Biochemist: The site on this DUF488 domain-containing protein is mostly helical, with acidic side chains among hydrophobic ones. How does a nanobody cover the greasy parts without burying a charge unpaired? Here are the sequences, each numbered sequentially rather than by an antibody scheme.

Target: MNVYTYQIAKWRKVRQKHIFPLDTTIKSGEELLAPTWNMVMGHKAGAITDEQYEDAYMDILSERYAAFPDYFEWLTELDKVALGCYCPAGKFCHRHILVKFLKEITEVNYLGEIE

Starting nanobody: QVQLQESGGGLVQAGGSLRLSCAASGSISSIAIFGWYRQAPGKEREFVAGILRESITYYADSVKGRFTISRDNAKNTVYLQMNSLKPEDTAVYYCAVKLKGRRFGGGGIFTSPDYWGQGTQVTVSS

Computed backbone of the complex, before any changes:
């Protein structure tokens, strides 16, 4: 599985490279890949640390993986995928944690951020 | 291409503890899920506990709070700590693995392991 990350505003560049764009945001994206509203707001407010956010998101992803194995089977069979979020390149973002999760369930070649 | 060697089974009194070990060799970097399963006489094999490669754990309801799966990062070994053992826990315990990127066949992530160990007997007397 060849995995990129991107900012959603740059979706045209993703398509130009023939990479499948995946929106991982709460409102418009793949529900099973999105963080929860509470963890996003808690992190923005400083109520939870980066480490606490990562632990909570990894737990949620593992629960979903066990509950919806056919979805993650479909996902991991994609050849080239870009994981999208609004966050700027280089900032702390759930899309990087999602790459880490995918590495635990399949062979992943992370190829970086699409500019 | 994965070999699994179980150890640590035996006879124990009810309320006692045992620690099972499963040493993996071969293509260990390809493992997605390590699992413990058990088969009591006259019963079907059932899932007990699982760990995703590094740290994420799963338990059958019948063992939650009594059993702990863990991993030694340096030794390619997975453990099952079994506490508060009951006669109902008497079974042959099997270590098994699911490889990365393998299909599940619609039965969940624990229903179709790719490689199995030989099993170790656990007997809990009252």
């Amino acid at each position: 599985m060849n995995v990129y990350t991107y900012q959603i505003a740059k979706w045209r560049k993703v398509r130009q490279k023939h990479i499948f764009p995946l929106d991982t945001t709460i409102k418009s994206g793949e529900e099973l890949l999105a963080p929860t509203w509470n963890m996003v707001m808690g992190h923005k407010a400083g109520a939870i640390t980066d480490e606490q956010y990562e632990d909570a998101y990894m737990d949620i992803l593992s629960e979903r993986y066990a509950a919806f194995p056919d979805y993650f089977e479909w996902l991991t069979e994609l050849d080239k995928v870009a994981l999208g979020c609004y966050c700027p390149a280089g900032k702390f973002c759930h899309r990087h944690i999602l790459v880490k999760f995918l590495k635990e369930i399949t062979e992943v070649n992370y190829l970086g951020e699409i500019e | 291409q994965v070999q699994l060697q179980e150890s640590g089974g035996g006879l124990v009194q009810a309320g006692g503890s045992l620690r099972l070990s499963c040493a993996a060799s071969g293509s260990i970097s390809s493992i997605a899920i390590f699992g413990w399963y058990r088969q009591a006489p006259g019963k079907e094999r059932e899932f007990v506990a699982g760990i995703l490669r590094e740290s994420i754990t799963y338990y059958a309801d019948s063992v939650k709070g009594r059993f702990t799966i863990s991993r030694d990062n340096a030794k390619n070994t997975v453990y099952l700590q079994m506490n508060s053992l009951k006669p109902e826990d008497t079974a042959v315990y099997y270590c098994a693995v699911k490889l990365k990127g393998r299909r599940f066949g619609g039965g969940g992530i624990f229903t179709s392991p790719d490689y199995w160990g030989q099993g170790t007997q656990v007997t809990v007397s009252s």

Structural biologist: The structures and binding effects are all computed, not measured, and may be mistaken. Initially, the binder's CDR2 lies against target S62, Y65 and A66, while CDR3 reaches from P69 and E73 to I105.

Biochemist: What does A32V do in the binder's CDR1?

Structural biologist: It is predicted to improve binding, and is kept. Like alanine, valine only grazes target E104 and I105, so its contacts don't explain the gain. Elsewhere, binder R53 acquires a hydrogen bond to target S62.

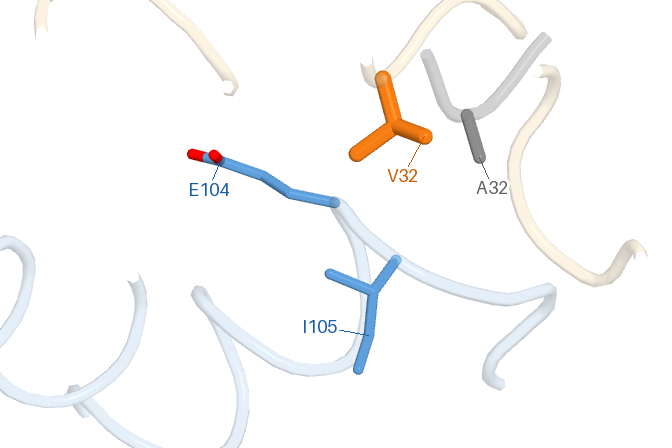
A32V near target E104 and I105, with old side chains gray, new ones orange and target residues blue in all close-ups. Here and below, any dashes link polar atoms that lie close in one sampled model; the text goes by what most predictions agree on, which may be fewer bonds.

Biochemist: And I56T, in CDR2?

Structural biologist: Predicted binding is greatly reduced from the best design so far. Isoleucine rests against target D59, and with threonine no reliable pose emerges. The smaller, more polar side chain may offer too little packing surface.

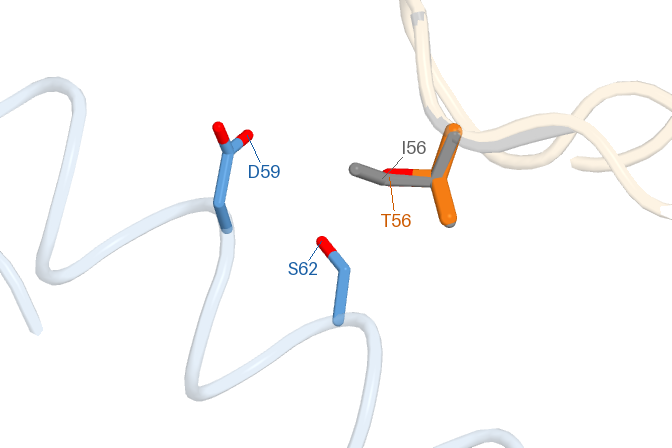
I56T overlaid near target D59 and S62.

Biochemist: What about S55G/G101R, in CDR2 and CDR3?

Structural biologist: The pair is computed to be very unfavorable. Binder S55 skims target D59, and G101 makes a backbone-to-backbone hydrogen bond with target I105. The variant cannot be placed confidently. Arginine might crowd that close approach, but either change could be responsible.

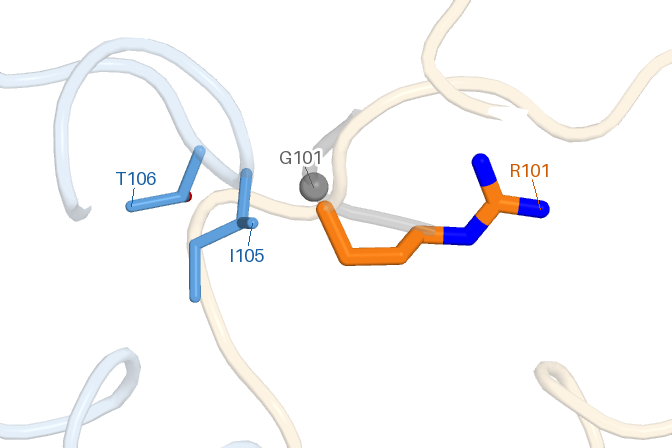
G101R overlaid near target I105 and T106.

Biochemist: Suppose both changes are in CDR3, as K98R/G101R?

Structural biologist: The modelled interface deteriorates sharply, with no dependable pose. Binder K98 has no steady target contact to lose, whereas G101 has its bond to I105. Suspicion falls on G101R, common to both pairs, though it isn't isolated.

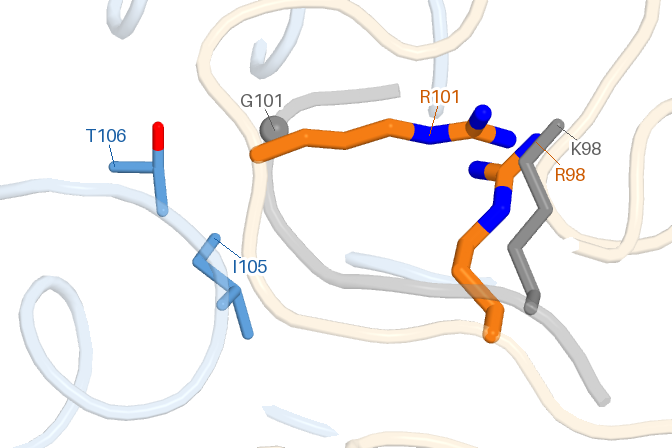
K98R/G101R with target I105 and T106.

Biochemist: How does I56T/I109L fare?

Structural biologist: It is predicted to impair binding severely, leaving the pose uncertain. Before the changes, binder I56 meets target D59, and I109 in CDR3 covers A66 and P69. I56T does similar damage alone, so we learn little about leucine.

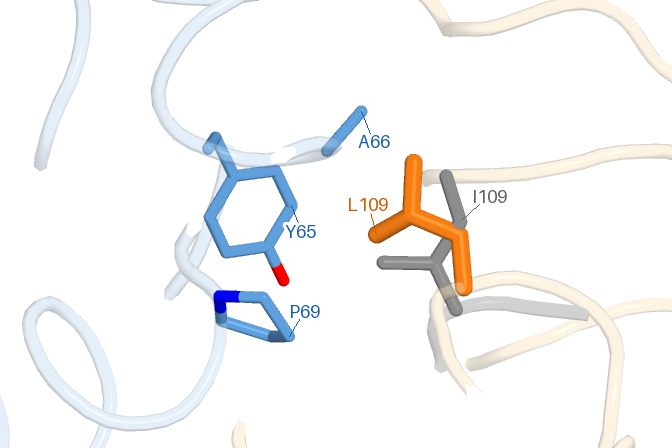
I109L overlaid near target Y65, A66 and P69.

Biochemist: And K100R/I109V, in CDR3?

Structural biologist: Predicted binding is much reduced. Binder K100 hydrogen-bonds to the backbone of target K103, lies along E104 to T106, and forms a salt bridge with E107. The variant finds no convincing pose. Arginine's broader tip may fit poorly, or the shorter valine may uncover A66 and P69.

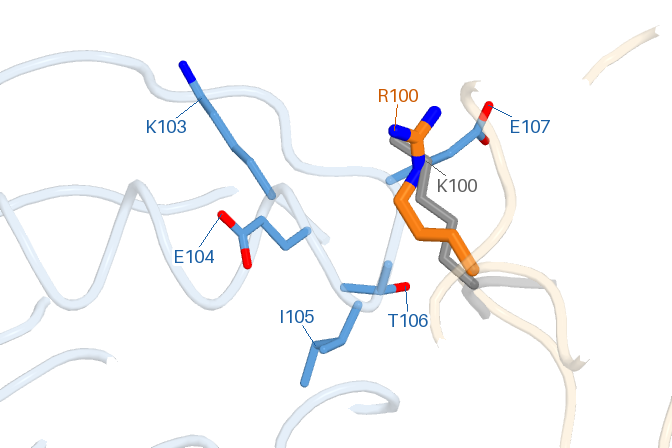
K100R with target K103 through E107.

Biochemist: What happens with E54L/K98R, in CDR2 and CDR3?

Structural biologist: The modelled interface improves greatly, making this the best design so far, with A32V retained. Binder E54 has no steady contact, but L54 packs against target K103 and E104, and its backbone hydrogen-bonds to E104. R98, like the lysine, stays clear of the target.

The pose also shifts. Binder L52 moves from target S62 to E104. Binder R53 gives up its S62 hydrogen bond and E104 salt bridge for hydrogen bonds to the K103 and E104 backbone. Removing a negative charge plausibly lets CDR2 approach E104, but neither change is isolated.

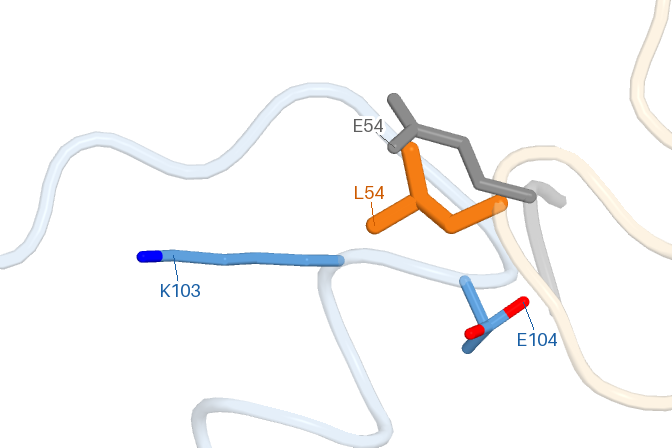
E54L near target K103 and E104, with the two binders superimposed.

Biochemist: From there, what of L54K/Y58F in CDR2?

Structural biologist: Together they are computed to be strongly unfavorable. Lysine keeps none of leucine's contacts with target K103 and E104. Phenylalanine still touches target A66 but loses S62, lacking the hydroxyl to bond to its backbone. Binder R53 also stops packing on target E107. Either change could account for the decline.

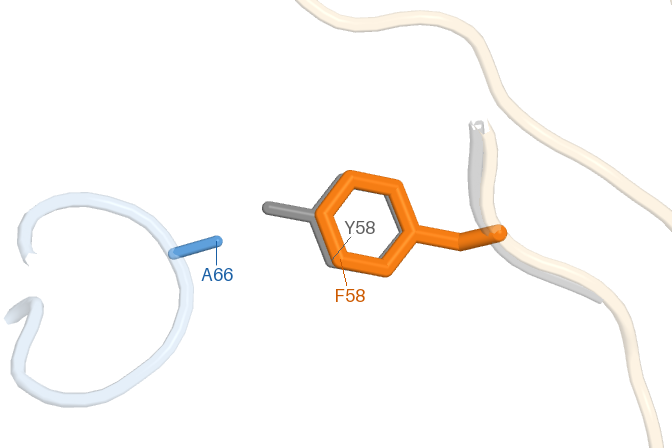
Y58F near target A66, with the two binders superimposed.

Biochemist: And L52K/R53H, in the same loop?

Structural biologist: These are predicted to impair binding greatly, and no trustworthy pose remains. Binder L52 sits against target Y65 and E104, while R53 runs along E104 to E107, forming a salt bridge with the latter. Lysine would put a charge beside an aromatic ring, and histidine is short and mostly neutral, so both are suspect.

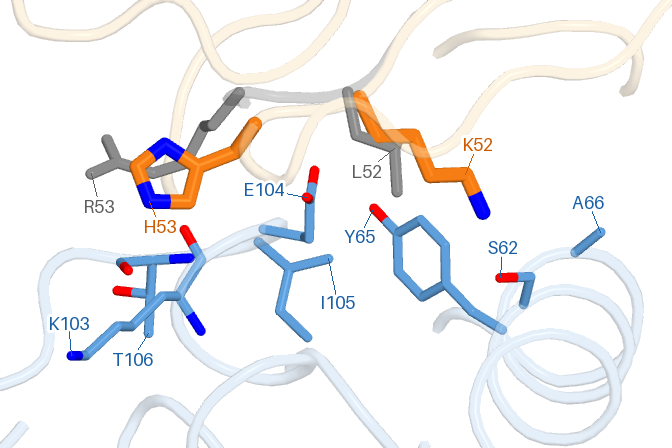
L52K/R53H overlaid near target S62, Y65, A66 and K103 through T106.

Biochemist: What does R53L/L54N give?

Structural biologist: A large deterioration of the modelled interface, with no settled pose. Leucine cannot replace binder R53's salt bridge to target E107, and asparagine offers K103 and E104 less nonpolar surface than L54. Their effects can't be separated.

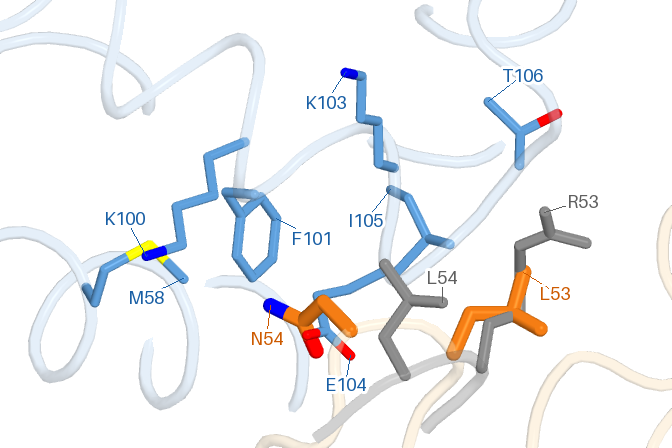
R53L/L54N overlaid near target M58, K100, F101 and K103 through T106.

Biochemist: How about V32Y/I56Q?

Structural biologist: Predicted binding is drastically reduced, and the model cannot place the binder reliably. In the shifted pose, binder V32 packs on target I105, and I56 nestles against M58, F101 and E104. Tyrosine may be too bulky, or glutamine too polar for methionine and phenylalanine neighbours.

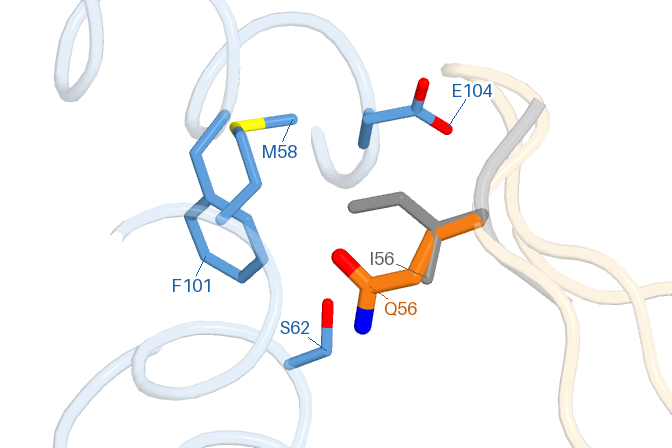
I56Q overlaid near target M58, S62, F101 and E104.

Biochemist: And L52S alone?

Structural biologist: That is computed to be highly unfavorable. Leucine spans target Y65 and E104, whereas serine yields no credible pose. This single change suggests that the position needs nonpolar bulk.

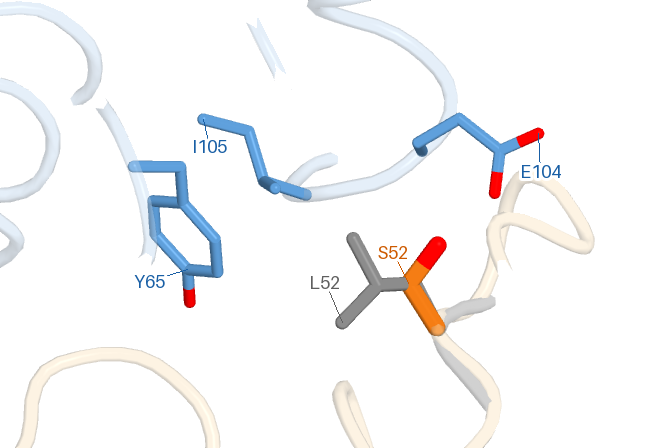
L52S overlaid near target Y65, E104 and I105.

Biochemist: What follows from V32T/R53H?

Structural biologist: The modelled interface deteriorates badly, and the pose is unresolved. Threonine keeps valine's shape but would bring a hydroxyl to target I105, while histidine likely forfeits the E107 salt bridge. Every design replacing binder R53 fares poorly, though each has a second change.

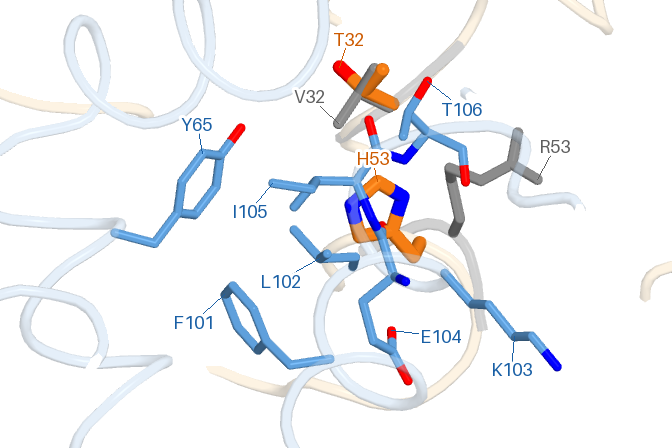
V32T/R53H overlaid near target Y65 and F101 through T106.

Biochemist: What if we return to alanine with V32A?

Structural biologist: Predicted binding is reduced. Alanine loses valine's contact with target I105. In CDR3, binder G106 gains a backbone hydrogen bond to target D70, but K100 loses its E73 salt bridge, T76 hydrogen bond and T106 packing. Valine's extra methyl groups may help seat the neighbouring loop.

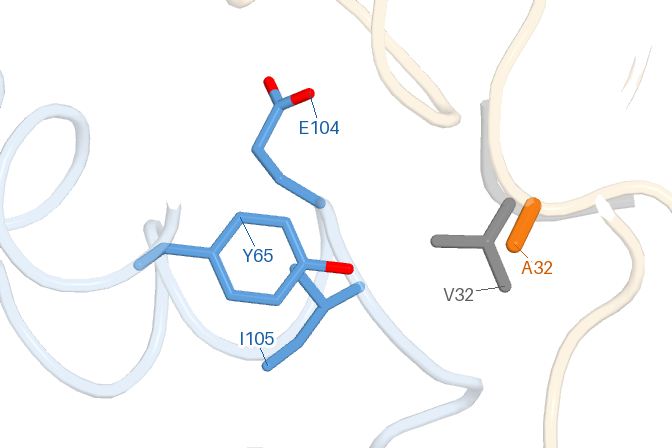
V32A with target Y65, E104 and I105.

Biochemist: And I56H?

Structural biologist: It is predicted to impair binding. Histidine keeps target M58 and the backbone hydrogen bond to E104, and adds a hydrogen bond to S62. Binder R53 gains one to the target's T106 backbone. But contact with target F101 disappears, so hydrophobic packing seems worth more here than added polar bonds.

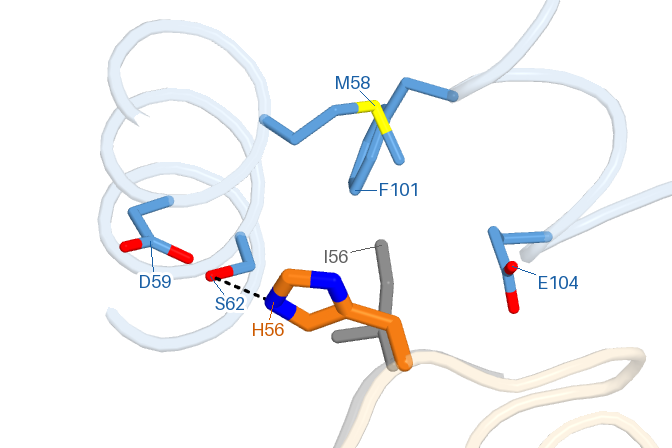
I56H with target M58, D59, S62, F101 and E104.

Biochemist: What does G101L do in CDR3?

Structural biologist: The change is computed to be very unfavorable. Glycine now just brushes target E73, and leucine only brushes E73 and E77. However, binder R103 loses its E77 salt bridge and its packing on D70 and E73. The loop may need glycine's flexibility or small size, which would also fit the G101R designs.

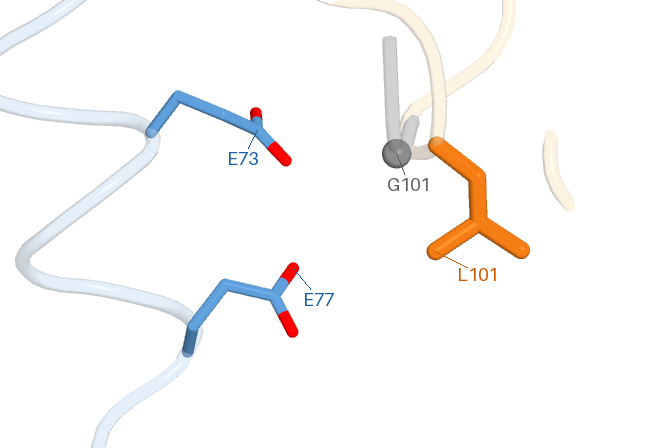
G101L with target E73 and E77.

Biochemist: Which design is best overall?

Structural biologist: A32V/E54L/K98R, whose predicted binding is greatly improved over the start, with a confidently modelled interface.

Final nanobody: QVQLQESGGGLVQAGGSLRLSCAASGSISSIVIFGWYRQAPGKEREFVAGILRLSITYYADSVKGRFTISRDNAKNTVYLQMNSLKPEDTAVYYCAVRLKGRRFGGGGIFTSPDYWGQGTQVTVSS

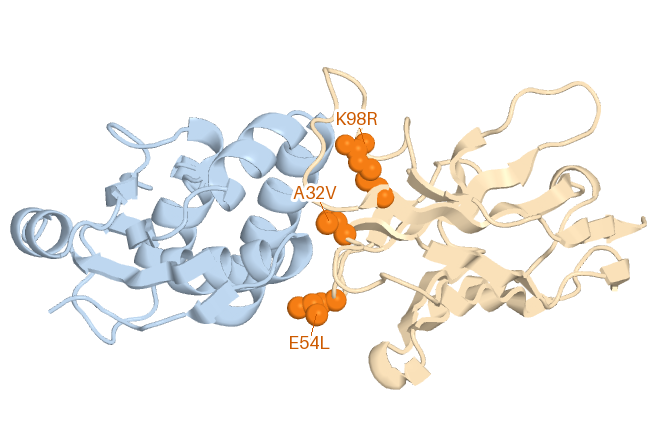
The whole final complex, with the target pale blue, the binder pale orange and side chains that differ from the start as orange spheres.

Biochemist: So what does this target want from a binder?

Structural biologist: The predictions favor hydrophobic side chains at binder positions 32, 52 and 56: valine against target I105, leucine against Y65, and isoleucine against M58 and F101. CDR2 residues 53 to 56 all hydrogen-bond to target E104 through their backbones. L54, Y58 and I109 add packing, though their individual worth is untested.

The favored design also answers acidic residues with long, positive side chains: binder R53 pairs with target E107, K100 with E73, and R103 with E77. Binder F104 covers target P69, and the backbones of F104 and G105 bond to D70. The predictions argue against shrinking the hydrophobic residues, making them polar, or adding bulk at binder G101, even when a replacement offers a new hydrogen bond.